# Side-chain replacements in an antibody Fv against a plasmid stabilization protein

The target is a bacterial plasmid stabilization protein.

Target sequence: MYVLEFFNSAKKDLKSIDKQNQAFILDSLEAFAQSFSSTNEKSLMRSAKIKKLKGQKETLYRLKLRTYRVIYKKYEDRLVILVLHVTTREGTYK

Starting Fv: VH: QVQLVESGGGVVQPGRSLRLSCAASGFTLKSFAMHWVRQAPGKGLEWVAVIRRLSVIIYSVDSVKGRFTISRDNSKNTLFLQMNSLRAEDTAVYYCAKDLKPGTSSYTIEVWGQGTTVTVSS VL: QSVLTQPPSVSAAPGQKVTISCSGSSSDTGNNGVSWYQQLPGTAPKLLIYDSNKRASGIPDRFSGSKSGTSTTLGITGLQTGDEADYYCGTDDLVEFDLVFGGGTKLTVL

Co-folded model of the target and the binder:
Amino acid sequence: MYVLEFFNSAKKDLKSIDKQNQAFILDSLEAFAQSFSSTNEKSLMRSAKIKKLKGQKETLYRLKLRTYRVIYKKYEDRLVILVLHVTTREGTYK
Amino acid sequence: QVQLVESGGGVVQPGRSLRLSCAASGFTLKSFAMHWVRQAPGKGLEWVAVIRRLSVIIYSVDSVKGRFTISRDNSKNTLFLQMNSLRAEDTAVYYCAKDLKPGTSSYTIEVWGQGTTVTVSS
Amino acid sequence: QSVLTQPPSVSAAPGQKVTISCSGSSSDTGNNGVSWYQQLPGTAPKLLIYDSNKRASGIPDRFSGSKSGTSTTLGITGLQTGDEADYYCGTDDLVEFDLVFGGGTKLTVL
């Protein structure tokens, strides 16, 4: 069972978002982590809800949640999903 | 009715471990965020840890991070606090606490247990 | 870092009204609701007010809550000797995943 962790940058991103959308994002990420599997991840990639980002030395992923984009990495050995950023579509390129 | 009963408190030496249990009745534990809150003698309330409804977000106050672990067994309707590397400043009454709203991220404690006392002294 | 500030003590005579303030540096875009808890001597805390102004089940309407900006107030009218207790405000920070309590206010009924 995967757990969610949030990097300080993701916490700062979330603080700039209104409380109702914060709650939506957190509820969505909890459901995503609870059902996380390689099968579910591949399914979300086929529907373009997840995209593997072109990384340097670490593999990063982007999850779509309405207008929000969540950048995360996963640690399969520790069963952790680490959220790095939460941005809008316009913010994804910054 | 909704009831929370803590157990597992006691007197221990610094550096030792204790495991607190909280038996829940009158509601389904897995449907709510659950908390531990402590109160040192003569002091105010200090939130210690939360486990959210789906058990994928678990968080604790910095002073206990890496030492205390909140967990639950939904089949036994029981919440736990594993306390390792105990220090004198961990001496307190520990309350098990049920959040008000099912499936929400808002934290409001609706029901408190009566508490279990942990004393860390040589 | 959220800090909730309460007066350390308040007092009033039976039948009178008292207010207890809770001030914080919560988010400028909107605050989480503030909750109020009563702790009678030697007992566990009990929820009085949630979402700043909603009474918990079974709480008499002489307990009320209000909010203005970053300040929240618990009002108690018709004071009784049985209201002598410690009162705590609390709020959550969803982003930090913590619940923060004020330092508490001791109410003395004289």

All structures and changes in binding described here come from computation, not measurement.

## Light CDR1 and heavy CDR2

Round 1 changes light Asn32 to Glu (each chain is numbered sequentially). The asparagine rests against target Lys19. With Glu in place, the binder is predicted to match the parent sequence, the best design so far, which is kept. Glu32 still touches that lysine but forms no salt bridge.

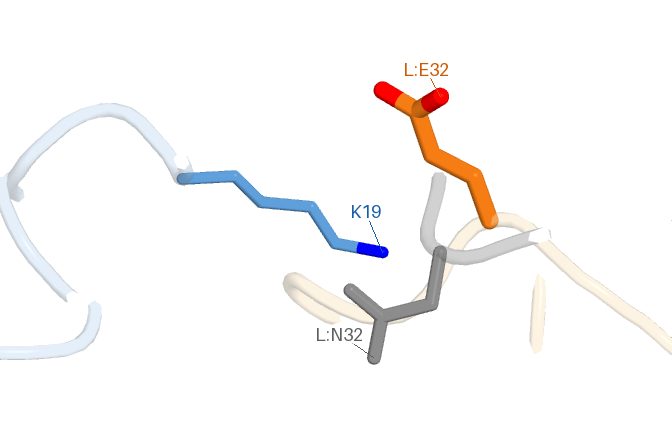
Light Asn32 to Glu beside target Lys19, with the old side chain gray, the new one orange and the target blue. These views use one predicted model apiece and draw its polar contacts as dashes; the text counts only contacts that most of the models share.

Round 2 changes heavy Val56 to Tyr. The valine shares a backbone hydrogen bond with target strand residue Leu4 and contacts helical Glu30, Ala33 and Gln34. The computed outcome is a loss of binding. Tyrosine touches only target Met1 and Gln34 and loses the hydrogen bond, suggesting that its ring is too large to sit between strand and helix.

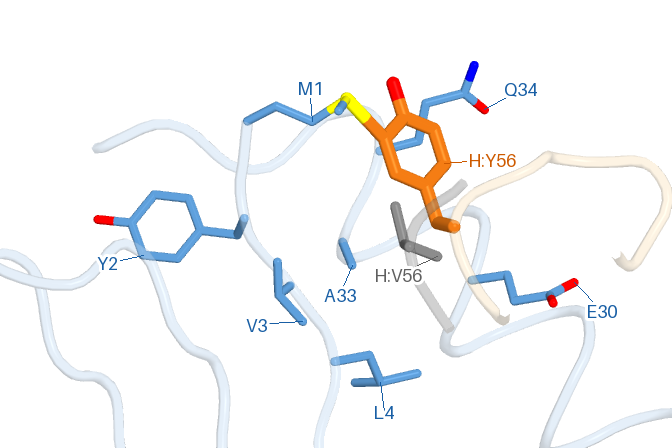
Heavy Val56 to Tyr among target Met1, Leu4, Glu30 and Gln34.

Round 3 changes the same residue, heavy Val56, to Ile. This replacement conserves the predicted affinity and is not retained. Isoleucine keeps valine's contacts and adds target Met1, while light Asn31 reaches target Lys19. One extra carbon apparently fits without benefit.

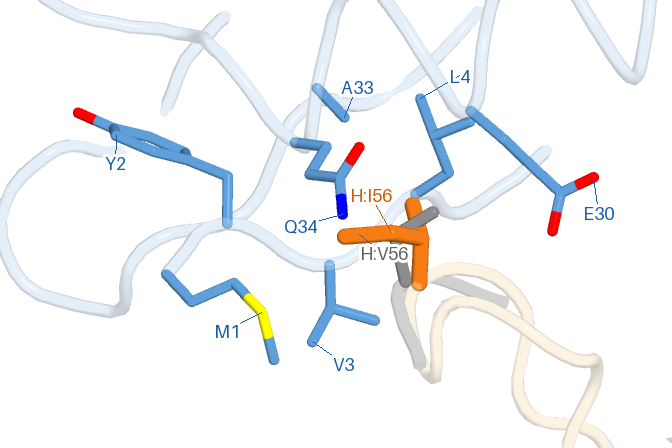
Heavy Val56 to Ile among target Met1, Leu4, Glu30 and Ala33.

Round 4 changes heavy Ile57, which lies against target Leu4, Phe6 and Glu30, to Glu. The variant shows far poorer modelled binding. It cannot be placed reliably, plausibly because a carboxylate suits neither the hydrophobic neighbors nor the acidic one.

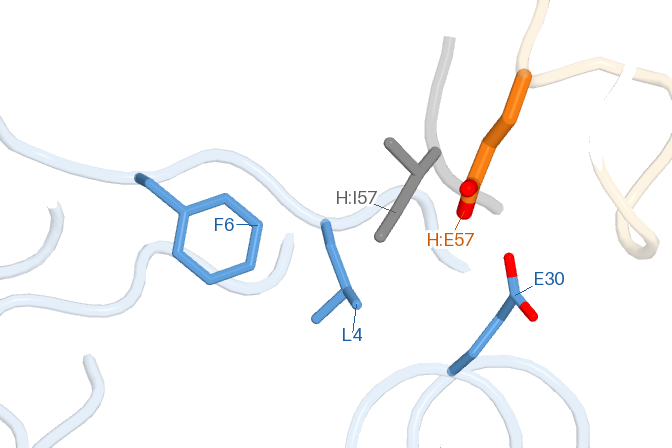
Heavy Ile57 to Glu with target Leu4, Phe6 and Glu30.

## The CDR3 loops

Round 5 changes light Val95, in contact with target Lys11, Leu14 and Lys15, to Ser. The variant is predicted to bind neither more strongly nor more weakly, so valine stays. Serine keeps only target Lys15, while heavy Ser105 settles against target Ala23. Valine's other contacts seem dispensable here.

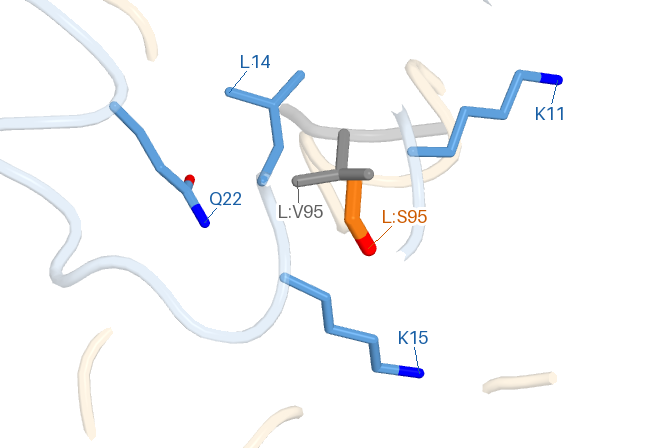
Light Val95 to Ser beside target Lys11, Leu14 and Lys15.

Round 6 changes heavy Ser105, which grazes target Ala23, to Met. With Met in place, the binder is expected to equal the parent sequence, which stands. Methionine meets that alanine more fully and light Leu94 reaches target Leu26, without evident advantage.

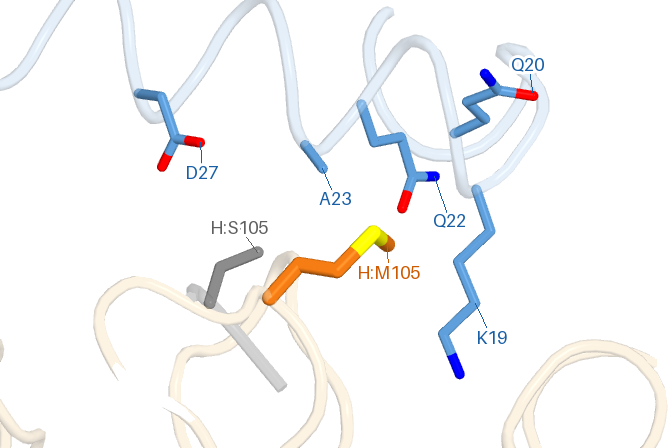
Heavy Ser105 to Met near target Lys19, Ala23 and Asp27.

## Around the target's Glu30 helix

Round 7 changes heavy Leu54, which lies across target Glu30, Ala31 and Gln34, to Lys. The predicted outcome is a gain in binding, and Lys54 enters the parent sequence. Lysine covers the same residues, and light Leu94 gains contact with target Leu26. Positive charge probably suits this acidic stretch of helix, although the lysine forms no salt bridge.

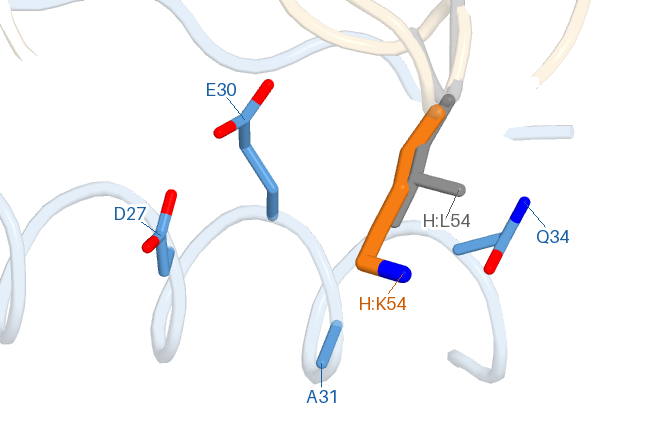
Heavy Leu54 to Lys with target Asp27, Glu30, Ala31 and Gln34.

Round 8 changes heavy Thr104, which has no persistent target contact, to Ser. The replacement leaves computed affinity intact and is not adopted. Serine only brushes target Asp27, so the missing methyl group probably matters little.

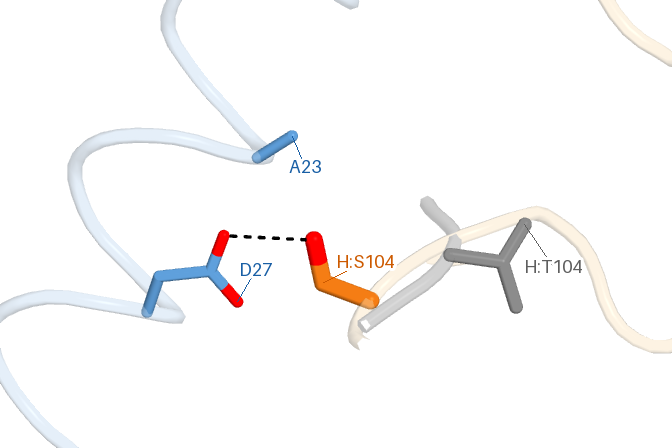
Heavy Thr104 to Ser near target Ala23 and Asp27.

Round 9 changes heavy Ser55, also without a stable target partner, to Phe. The variant shows much poorer predicted binding. No dependable pose emerges, but a bulky ring may crowd the target or distort heavy CDR2.

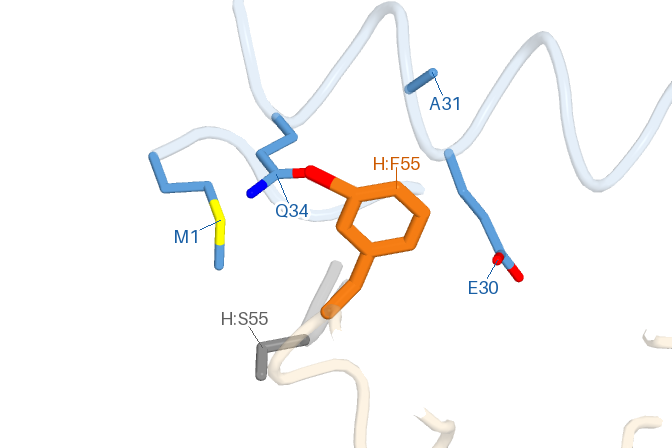
Heavy Ser55 to Phe near target Met1, Glu30 and Gln34.

## Heavy CDR2 and the CDR3 loops

Round 10 combines heavy Arg52 to Lys, heavy Lys54 to Asn and light Val95 to Trp. In the parent sequence, the arginine forms salt bridges with target Asp27 and Glu30, the lysine covers target Glu30, Ala31 and Gln34, and the valine meets target Lys11, Leu14, Lys15 and Gln22. The variant is modelled as by far the weaker binder. Its placement is uncertain. Lost charge or tryptophan's bulk could contribute, but no replacement can be singled out.

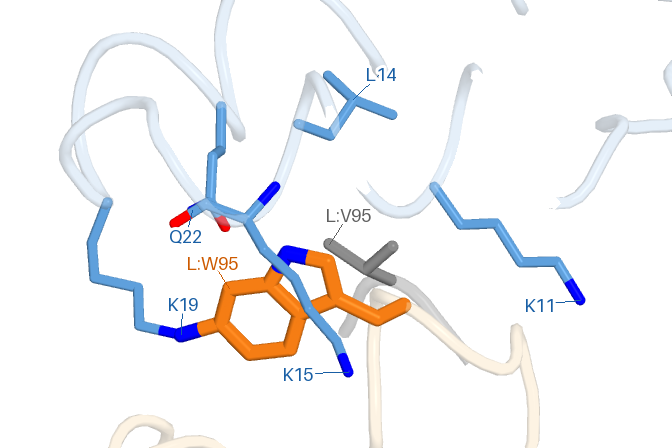
Light Val95 to Trp among target Lys11, Leu14, Lys15 and Gln22.

Round 11 changes light Glu96, salt-bridged to target Lys11 and Lys15, to Asp. With Asp in place, the binder is predicted to match the parent sequence, and Glu remains. The shorter acid pairs only with target Lys15, suggesting that the other bridge adds little.

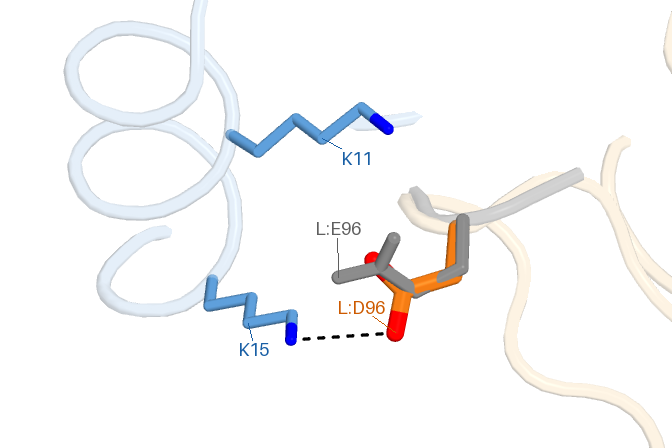
Light Glu96 to Asp with target Lys11 and Lys15.

Round 12 repeats heavy Val56 to Tyr, now alongside heavy Lys54. Valine here touches target Met1 as well as its original partners. The computed outcome is a large loss of binding. Tyrosine keeps the backbone bond to target Leu4 but leaves target Glu30. Heavy Lys54 loses target Ala31, while light Leu94 gains target Lys19. Crowding therefore explains both tyrosine results better than a broken hydrogen bond does.

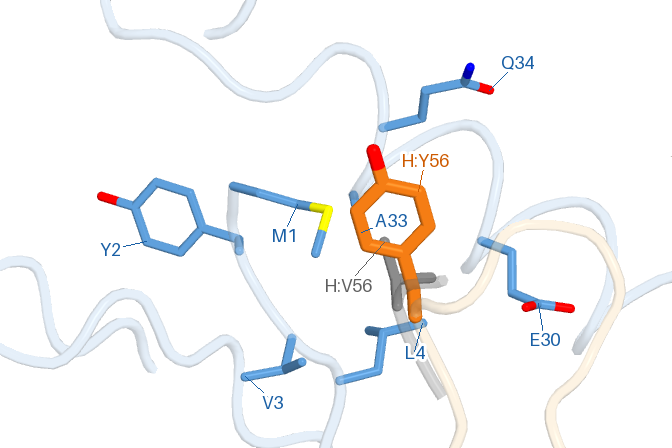
Heavy Val56 to Tyr with target Leu4, Glu30, Ala33 and Gln34.

Round 13 combines heavy Arg52 to Tyr, heavy Ser55 to Gly and heavy Ile58 to Met. Of these, only the arginine steadily engages the target, at Asp27 and Glu30. Introduced together, the replacements greatly improve predicted affinity, and all are carried forward.

Heavy Tyr52 skims target Leu26 and Glu30, heavy Gly55 lightly touches that glutamate, and heavy Met58 rests on target Val3. New hydrogen bonds join heavy Lys54 to target Glu30 and Gln34, and heavy Tyr59 to the backbone of target Phe6. Light Leu94 loses target Leu26, and light Val95 and Glu96 lose target Lys11. Heavy CDR2 seems to sit more snugly against strand and helix, though individual contributions cannot be separated.

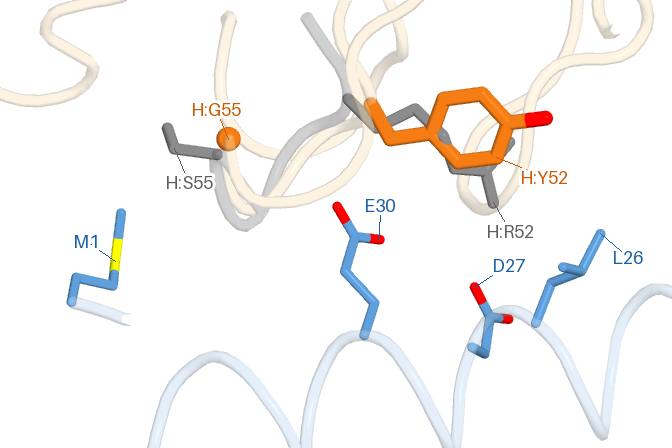
Heavy Arg52 to Tyr and Ser55 to Gly near target Leu26, Asp27 and Glu30.

Round 14 changes heavy Ser105, now without lasting target contact, to Ala. The variant shows better modelled binding and becomes the parent sequence. Alanine has no steady partner either, so contacts do not explain the gain.

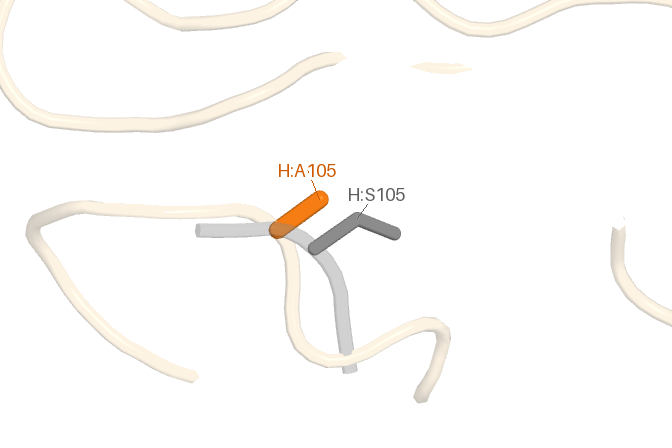
Heavy Ser105 to Ala, with no target residue close enough to draw.

Round 15 combines heavy Gly55 to Thr, light Asp92 to Glu and light Val95 to Thr. The glycine makes a backbone hydrogen bond to target Glu30, the aspartate holds target Lys19 by a salt bridge and a backbone hydrogen bond, and the valine contacts target Leu14, Lys15 and Gln22. The variant is predicted to be much the weaker binder and is discarded. It has no trustworthy pose. Crowding at heavy position 55 would agree with round 9, but the light replacements may also be responsible.

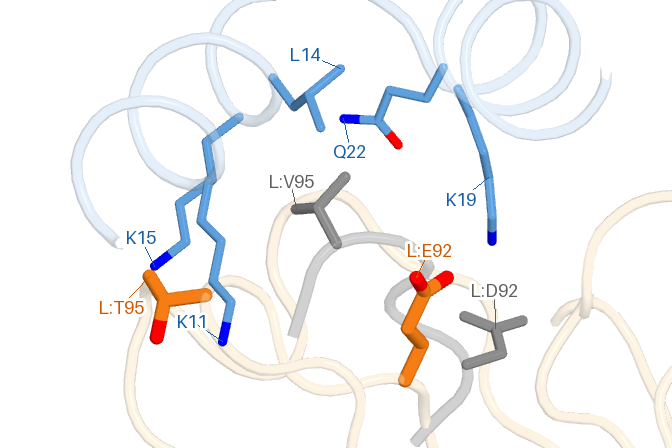
Light Val95 to Thr and Asp92 to Glu, laid onto the parent's pose near target Leu14, Lys15, Lys19 and Gln22.

## The whole interface

The best design carries heavy Arg52 to Tyr, Leu54 to Lys, Ser55 to Gly, Ile58 to Met and Ser105 to Ala. Its interface is confidently modelled, and its predicted binding far exceeds that of the starting Fv.

Final Fv: VH: QVQLVESGGGVVQPGRSLRLSCAASGFTLKSFAMHWVRQAPGKGLEWVAVIYRKGVIMYSVDSVKGRFTISRDNSKNTLFLQMNSLRAEDTAVYYCAKDLKPGTASYTIEVWGQGTTVTVSS VL: QSVLTQPPSVSAAPGQKVTISCSGSSSDTGNNGVSWYQQLPGTAPKLLIYDSNKRASGIPDRFSGSKSGTSTTLGITGLQTGDEADYYCGTDDLVEFDLVFGGGTKLTVL

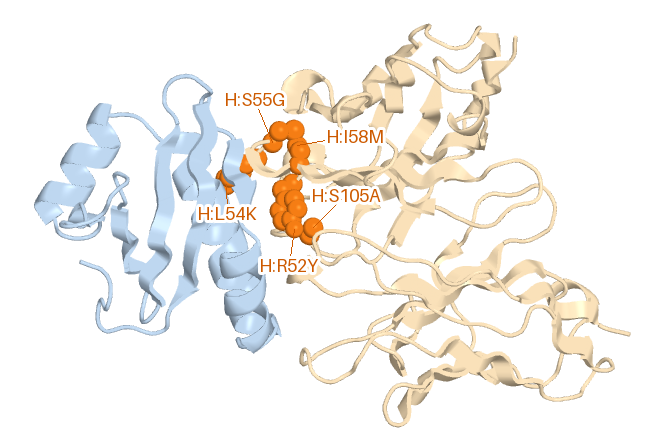
The final complex, with the target pale blue, the binder pale orange and replaced side chains as orange spheres.

The predictions favor a heavy CDR2 fitted closely to the target's Val3–Phe6 strand and Glu30 helix. Preferred heavy residues are Lys at 54, Val or Ile at 56 with its backbone paired to target Leu4, and hydrophobic Ile at 57. Heavy Tyr52, Gly55 and Met58 are favored as a set, and heavy Ala105 helps for unclear reasons.

In light CDR3, Asp92 and Glu96 complement target Lys19 and Lys15, while light Phe97, never varied, lies against target Phe6, Lys11 and Leu26. Light positions 95 and 96 tolerate Ser and Asp, respectively, in the backgrounds tested. The predictions disfavor aromatic bulk at heavy 55 or 56 and an acid at heavy 57.